Q: The target is an HPt domain-containing protein: MNNKIDLQTIADELDFDLEDVEMLVEVFLSEANKSLESLKKAVDANNLEDIFKYAHSIKGSASNLTLQEISNTAKKIEDNARKNSVFDYKTTFEILKQLIDNIKI

The starting nanobody is: QVQLQESGGGLVQAGGSLRLSCAASGSVKIPLQTGWYRQAPGKLRELVAAIDIILSKEYADSVKGRFTISRDNAKNTVYLQMNSLKAEDTAVYYCNAVGRRRSGDADYWGQGTQVTVSS

A model of the two together, with the target as the first chain:
């Protein structure tokens, strides 16, 4: 698959050493997977407040690492939960999960 | 090239709350880590709380459950919400930002803000 993270491009974008970026991405994955577990439960329960909370968390950390697809996908979930819109949270969650699962260090 | 300005310190009764702010200015890139350290008279400076660029948080054991660190990227500001304050929290609180090592940026320190917790 072509979804491999390019750690060197992130390092160049953020002006960090590659080693720092590797560590940051590892921490991101650990935290994001915890948030994904909570987000899934919130989506299954249609709990908009928790959907917003956990999507917001993933969006913020992904944005700061320039993980744009992940950040944009989390933002869609966050924005729709904030607005209480008619929105396919389940499908969008699965896309978000797949994007995160595709990150290989 | 980055300047850190602390605010929000002061005198507060035990059990009370304060919110410290650390505003960054200058050529501001989000640092690897921003943290709050404190130093009481006759003691070494110690880490209180830190938040990294991906918003992962770390707390000293003595403040867990009472203090919360957060970051507002739009304002380039890091906050320390201090609840259930105790006399032993009395110290000068310093903001620190860890510079980006690849560019050779130095670490940055604020001037400090006094927090005094009275009985």
């Amino acid at each position: 698959m072509n979804n491999k993270i390019d750690l060197q491009t992130i390092a160049d974008e953020l002006d960090f050493d590659l080693e720092d970026v590797e560590m940051l991405v590892e921490v991101f994955l650990s935290e994001a997977n915890k948030s994904l577990e909570s987000l899934k439960k919130a989506v299954d329960a249609n709990n908009l407040e928790d959907i917003f909370k956990y999507a917001h968390s993933i969006k913020g950390s992904a944005s700061n690492l320039t993980l744009q697809e992940i950040s944009n996908t989390a933002k869609k979930i966050e924005d729709n939960a904030r607005k209480n819109s008619v929105f396919d949270y389940k499908t969008t969650f699965e896309i978000l999960k797949q994007l995160i699962d595709n990150i290989k260090i | 090239q980055v300047q850190l300005q602390e605010s929000g310190g002061g005198l507060v009764q035990a059990g009370g709350s304060l919110r410290l702010s650390c505003a960054a200015s200058g050529s501001v890139k989000i640092p690897l880590q921003t943290g709050w350290y404190r130093q009481a008279p006759g003691k070494l400076r110690e880490l209180v709380a830190a938040i990294d660029i991906i918003l992962s948080k770390e707390y000293a054991d003595s403040v867990k459950g009472r203090f919360t660190i957060s970051r507002d990227n739009a304002k380039n500001t890091v906050y320390l919400q201090m609840n259930s304050l105790k006399a032993e929290d009395t110290a000068v609180y310093y903001c620190n930002a860890v510079g980006r090592r690849r560019s050779g940026d130095a670490d940055y320190w604020g001037q400090g803000t006094q927090v005094t917790v009275s009985s």

A: All structures and outcomes here are computed predictions about the interface, not measurements.

Q: With the nanobody numbered sequentially, do p.Ser56Gly, p.Arg101Leu and p.Arg102Lys bring a predicted gain, loss or no change?

A: A large loss. Originally, binder Arg101 and Arg102 form salt bridges with target Asp20 and Asp12, while binder Ser56 only grazes the surface. The variant cannot be placed reliably, so disrupted charge pairing is just a possible cause.

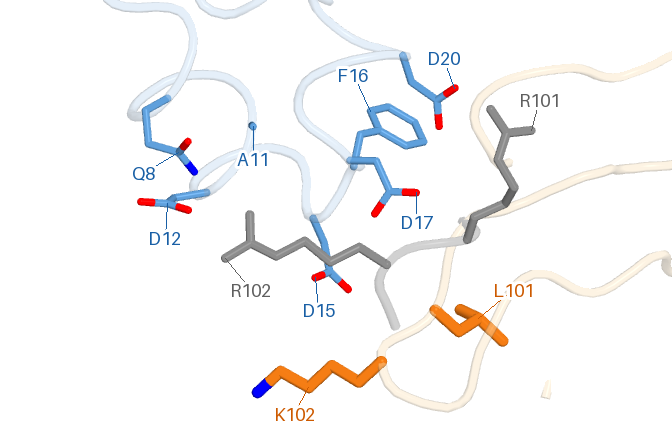
Binder p.Arg102Lys and p.Arg101Leu on the earlier pose near target Asp12 and Asp20, with old side chains gray, new ones orange and target residues blue. In every panel, a dashed line is a polar contact in that particular model; the text counts only contacts that most of the models share.

Q: If we swap in p.Ile53Asn and p.Ile54Leu, does the modelled hold change?

A: Yes, it weakens greatly, leaving no dependable pose. Binder Ile53 rests against target Phe16 and Leu24, and binder Ile54 against target Val27, Phe28 and Leu65. Polar asparagine may suit this greasy patch poorly, but neither mutation is isolated.

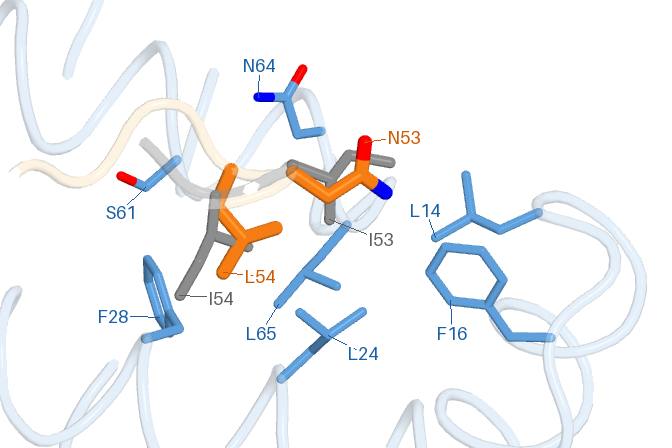
Binder p.Ile54Leu and p.Ile53Asn beside target Phe16, Leu24, Phe28 and Leu65.

Q: Does the p.Arg100Tyr variant lose predicted affinity?

A: No, it stays about level. Arginine hydrogen-bonds to the backbone of target Leu14 and touches Phe16; tyrosine merely brushes target Asp15. Those arginine contacts seem dispensable here. The starting design remains the incumbent.

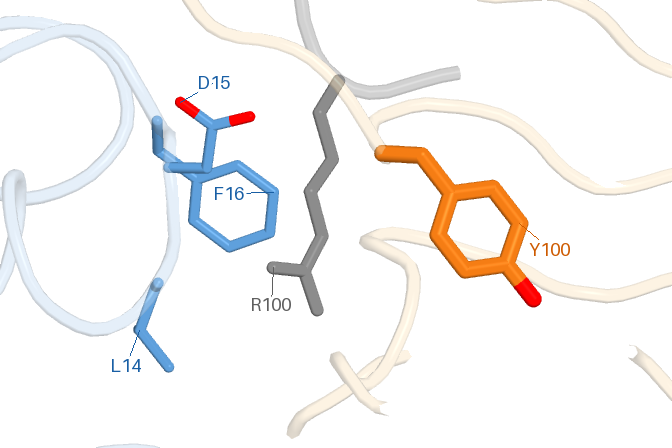
Binder p.Arg100Tyr beside target Leu14, Asp15 and Phe16.

Q: Is predicted binding preserved with p.Asp52Glu, p.Arg101Ser and p.Arg102Val?

A: No, it falls sharply. Binder Asp52 has no steady contact, but both arginines pair with target aspartates, as serine and valine cannot. That may explain the loss, though no trustworthy pose confirms it.

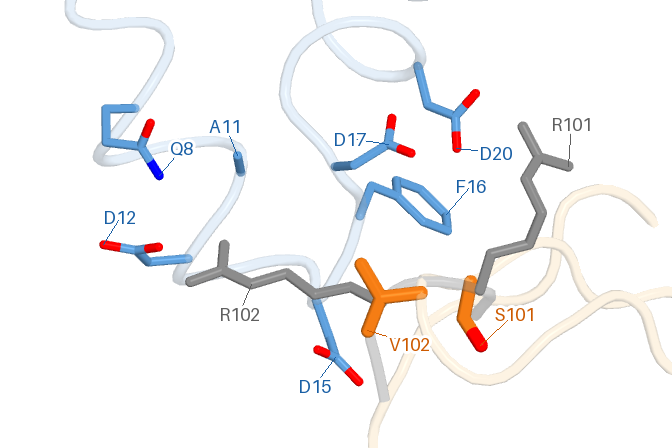
Binder p.Arg102Val and p.Arg101Ser beside target Asp12, Asp15 and Asp20.

Q: Would p.Leu32Phe, p.Ile53Leu and p.Gly104Asp be worth keeping?

A: Yes, predicted binding improves, making this the incumbent. Binder Phe32 retains leucine's contacts with target Phe16 and Leu24 and adds Asp20 and Met23. Binder Leu53 keeps its predecessor's contacts, including a backbone hydrogen bond to target Asn64, and adds packing against Asn64 and Leu65. Binder position 104 still has no steady partner, while Arg101 now engages target Leu14, Asp15 and Phe16. Fuller hydrophobic coverage plausibly helps, but no single mutation can be credited.

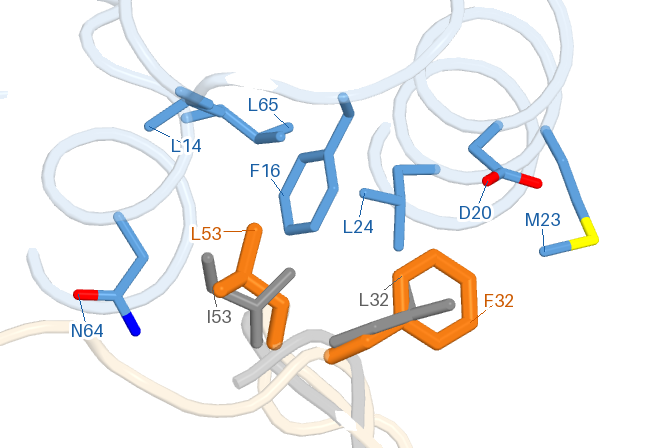
Binder p.Ile53Leu and p.Leu32Phe beside target Phe16, Met23, Leu24 and Leu65.

Q: Gain, loss or no change from p.Arg100Asn and p.Arg101Met?

A: A large predicted loss. In the incumbent, Arg100 pairs with target Asp20, and binder Arg101 hydrogen-bonds to the backbone of target Leu14. The new arrangement is uncertain, but removing two positive charges beside an acidic loop probably hurts.

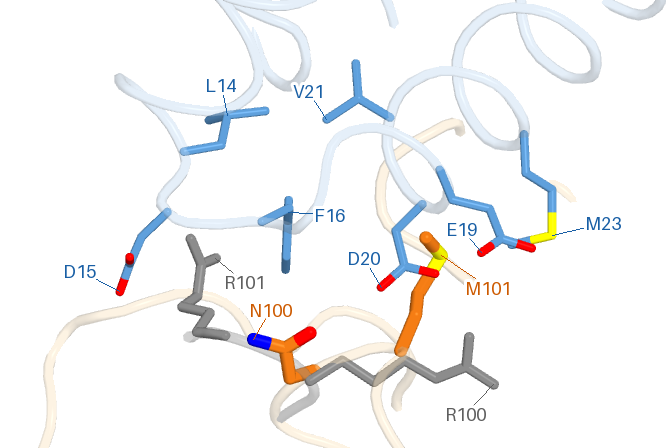
Binder p.Arg101Met and p.Arg100Asn on the earlier pose near target Leu14, Asp15 and Asp20.

Q: With p.Arg102Lys and p.Asp105Pro, is the binder expected to hold on any differently?

A: Yes, better, and both join the incumbent. Lysine keeps the backbone-to-backbone hydrogen bond with target Asp15 and packing against Asp15 and Phe16, but gives up arginine's salt bridges to Asp12 and Asp15. Binder position 105 makes no steady contact either way. The contacts don't explain the gain; proline might stiffen the loop or help by removing a negative charge.

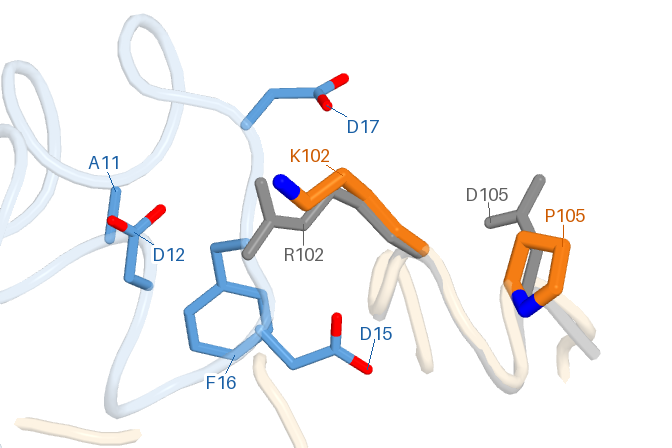
Binder p.Arg102Lys and p.Asp105Pro with target Asp12, Asp15 and Phe16.

Q: Does p.Phe32Val cost affinity?

A: Yes, predicted affinity drops steeply. Phenylalanine spans target Phe16, Asp20, Met23 and Leu24, whereas valine reaches only Phe16, suggesting it is too small. Binder Leu53 also loses target Leu65, and binder Arg100 loses its salt bridge.

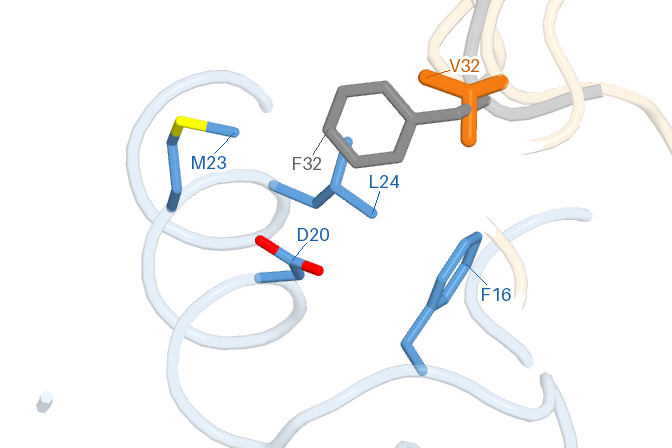
Binder p.Phe32Val beside target Phe16, Asp20, Met23 and Leu24.

Q: Is binding preserved in the variant with p.Leu55His and p.Arg100Leu?

A: No, it is predicted to be far weaker. In the incumbent, Leu55 lies against target Gly60, and binder Arg100 meets target Phe16 and Asp20. Leucine cannot replace that charge pair, but with two mutations and no reliable pose, the cause stays open.

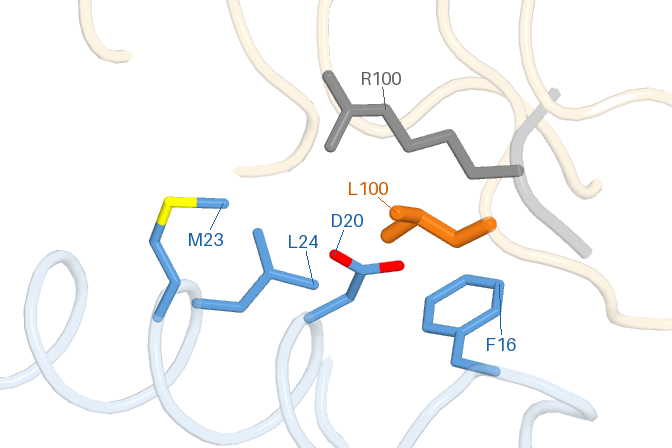
Binder p.Arg100Leu beside target Phe16 and Asp20.

Q: If p.Ile30Leu, p.Phe32Lys and p.Leu53Tyr were adopted, would they be worth keeping?

A: No, computed binding declines heavily, without a credible placement. Binder Ile30 normally touches target Asn64, while binder Phe32 and Leu53 cover target Phe16 and Leu24. Lysine might bury a charge there, and tyrosine might crowd the patch.

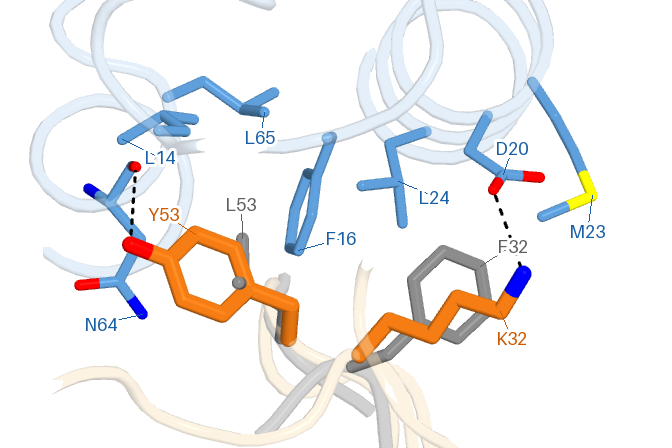
Binder p.Leu53Tyr and p.Phe32Lys beside target Phe16, Leu24 and Asn64.

Q: Gain, loss or no change from p.Ser56Arg?

A: Essentially no predicted change, so the incumbent stays. Serine skims target Val27 and Glu31; arginine leans on Val27 without forming a salt bridge to Glu31. This position looks peripheral.

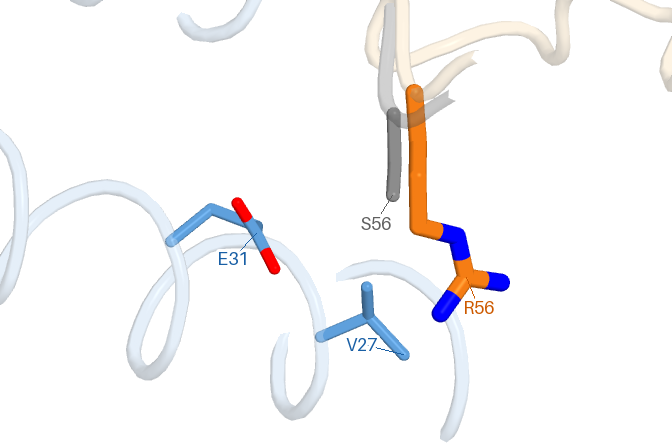
Binder p.Ser56Arg beside target Val27 and Glu31.

Q: Does swapping in p.Ser56Ala, p.Arg100Trp and p.Lys102Val alter the modelled hold?

A: Yes, it loosens greatly, and no clear pose emerges. Binder Ser56 makes little contact, but Arg100 and Lys102 engage target Asp20 and Asp15, respectively. Losing positive charge is again a plausible cause.

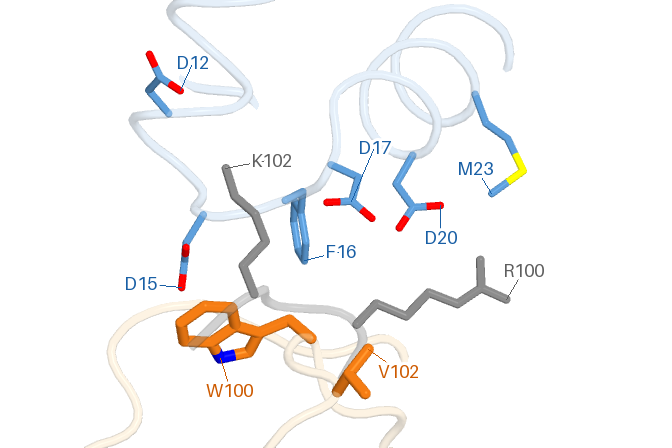
Binder p.Arg100Trp and p.Lys102Val on the earlier pose near target Asp15, Phe16 and Asp20.

Q: Does the p.Ile54Val variant lose affinity?

A: No, it gains predicted affinity and becomes the incumbent. Valine keeps isoleucine's contacts with target Val27, Phe28 and Leu65 and adds Leu24. Being one carbon smaller may let it settle more snugly against the helices.

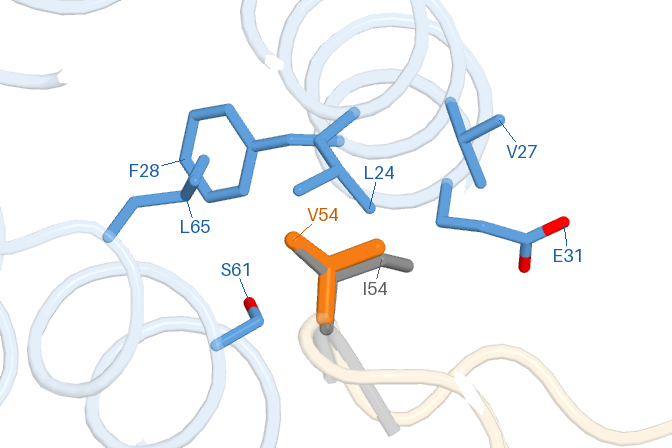
Binder p.Ile54Val beside target Leu24, Val27, Phe28 and Leu65.

Q: Is predicted binding preserved with p.Phe32Asn?

A: No, it is much reduced. Phenylalanine's broad packing gives way to glancing contact with target Phe16 and Leu24, and binder Ile30, Leu53 and Arg100 each lose a contact. As with valine, the result suggests this site needs hydrophobic bulk.

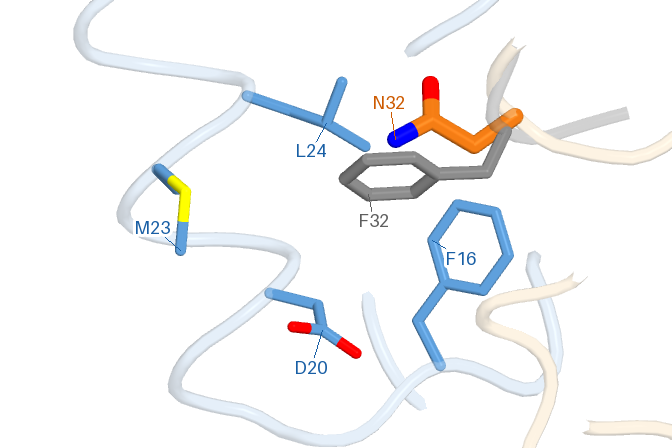
Binder p.Phe32Asn beside target Phe16, Asp20, Met23 and Leu24.

Q: Would p.Gly99Asp be worth adopting?

A: No, expected binding declines sharply. Glycine lightly touches target Phe16, and aspartate finds no steady partner. Binder Ile30 loses target Asn64, and binder Leu53 loses target Leu24 and Leu65. Added bulk or charge may reshape the loop and shift the binder.

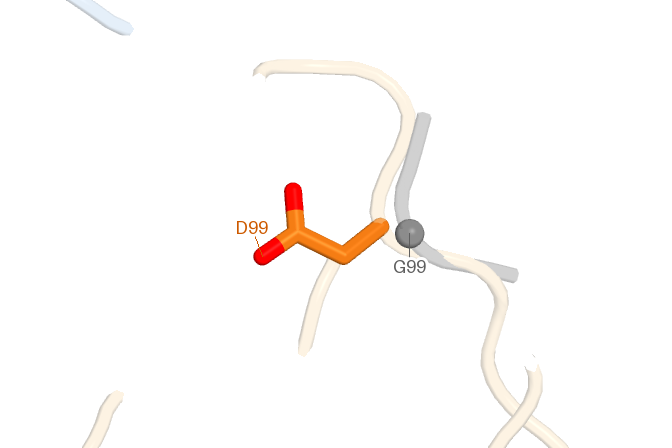
Binder p.Gly99Asp, with the old binder laid onto the new pose.

Q: Gain, loss or no change from p.Leu55Asn and p.Arg100Asp?

A: A large predicted loss. Binder Asn55 only grazes target Gly60 and Ser61, where leucine packs. Binder Asp100 forfeits the salt bridge to target Asp20 and may repel it. Binder Arg101 moves from the target's loop to Asp20, and binder Lys29 picks up loop contacts, apparently without compensating.

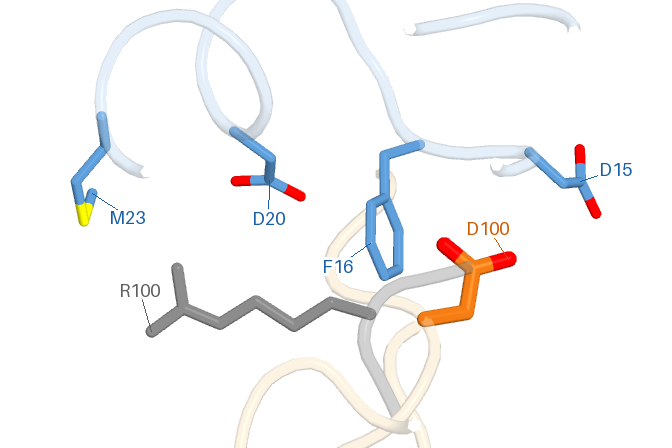
Binder p.Arg100Asp beside target Asp15, Phe16 and Asp20.

Q: Which design is best overall?

A: The incumbent carrying p.Leu32Phe, p.Ile53Leu, p.Ile54Val, p.Arg102Lys, p.Gly104Asp and p.Asp105Pro. Its interface is confidently modelled, and its predicted binding is far better than the starting design's.

Its sequence is: QVQLQESGGGLVQAGGSLRLSCAASGSVKIPFQTGWYRQAPGKLRELVAAIDLVLSKEYADSVKGRFTISRDNAKNTVYLQMNSLKAEDTAVYYCNAVGRRKSDPADYWGQGTQVTVSS

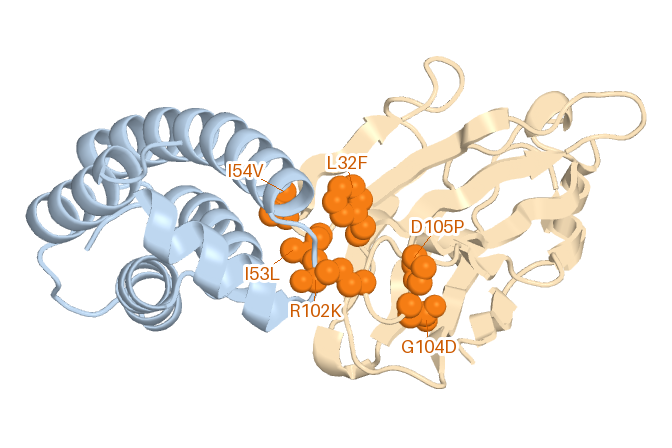
The final complex, with the target pale blue, the binder pale orange and side chains differing from the start as orange spheres.

Q: What does this target want from a binder?

A: The predictions favor well-fitted hydrophobic side chains over target Phe16, Met23, Leu24, Val27, Phe28 and Leu65, supplied by binder Phe32, Leu53 and Val54. Single mutations support an aromatic ring at 32 and compact valine at 54. Alongside, binder Leu55 covers target Gly60 and Ser61, while binder Ile30, Asn73 and the Leu53 backbone engage target Asn64.

Along the target's acidic stretch from Asp15 to Asp20, they favor positive binder residues at 100 to 102, with hydrogen bonds from Arg101, Lys102 and Ser103, though the case for charge rests on combined mutations. They disfavor small or polar residues at binder position 32, aspartate at 99, and stripping several positive charges from that loop.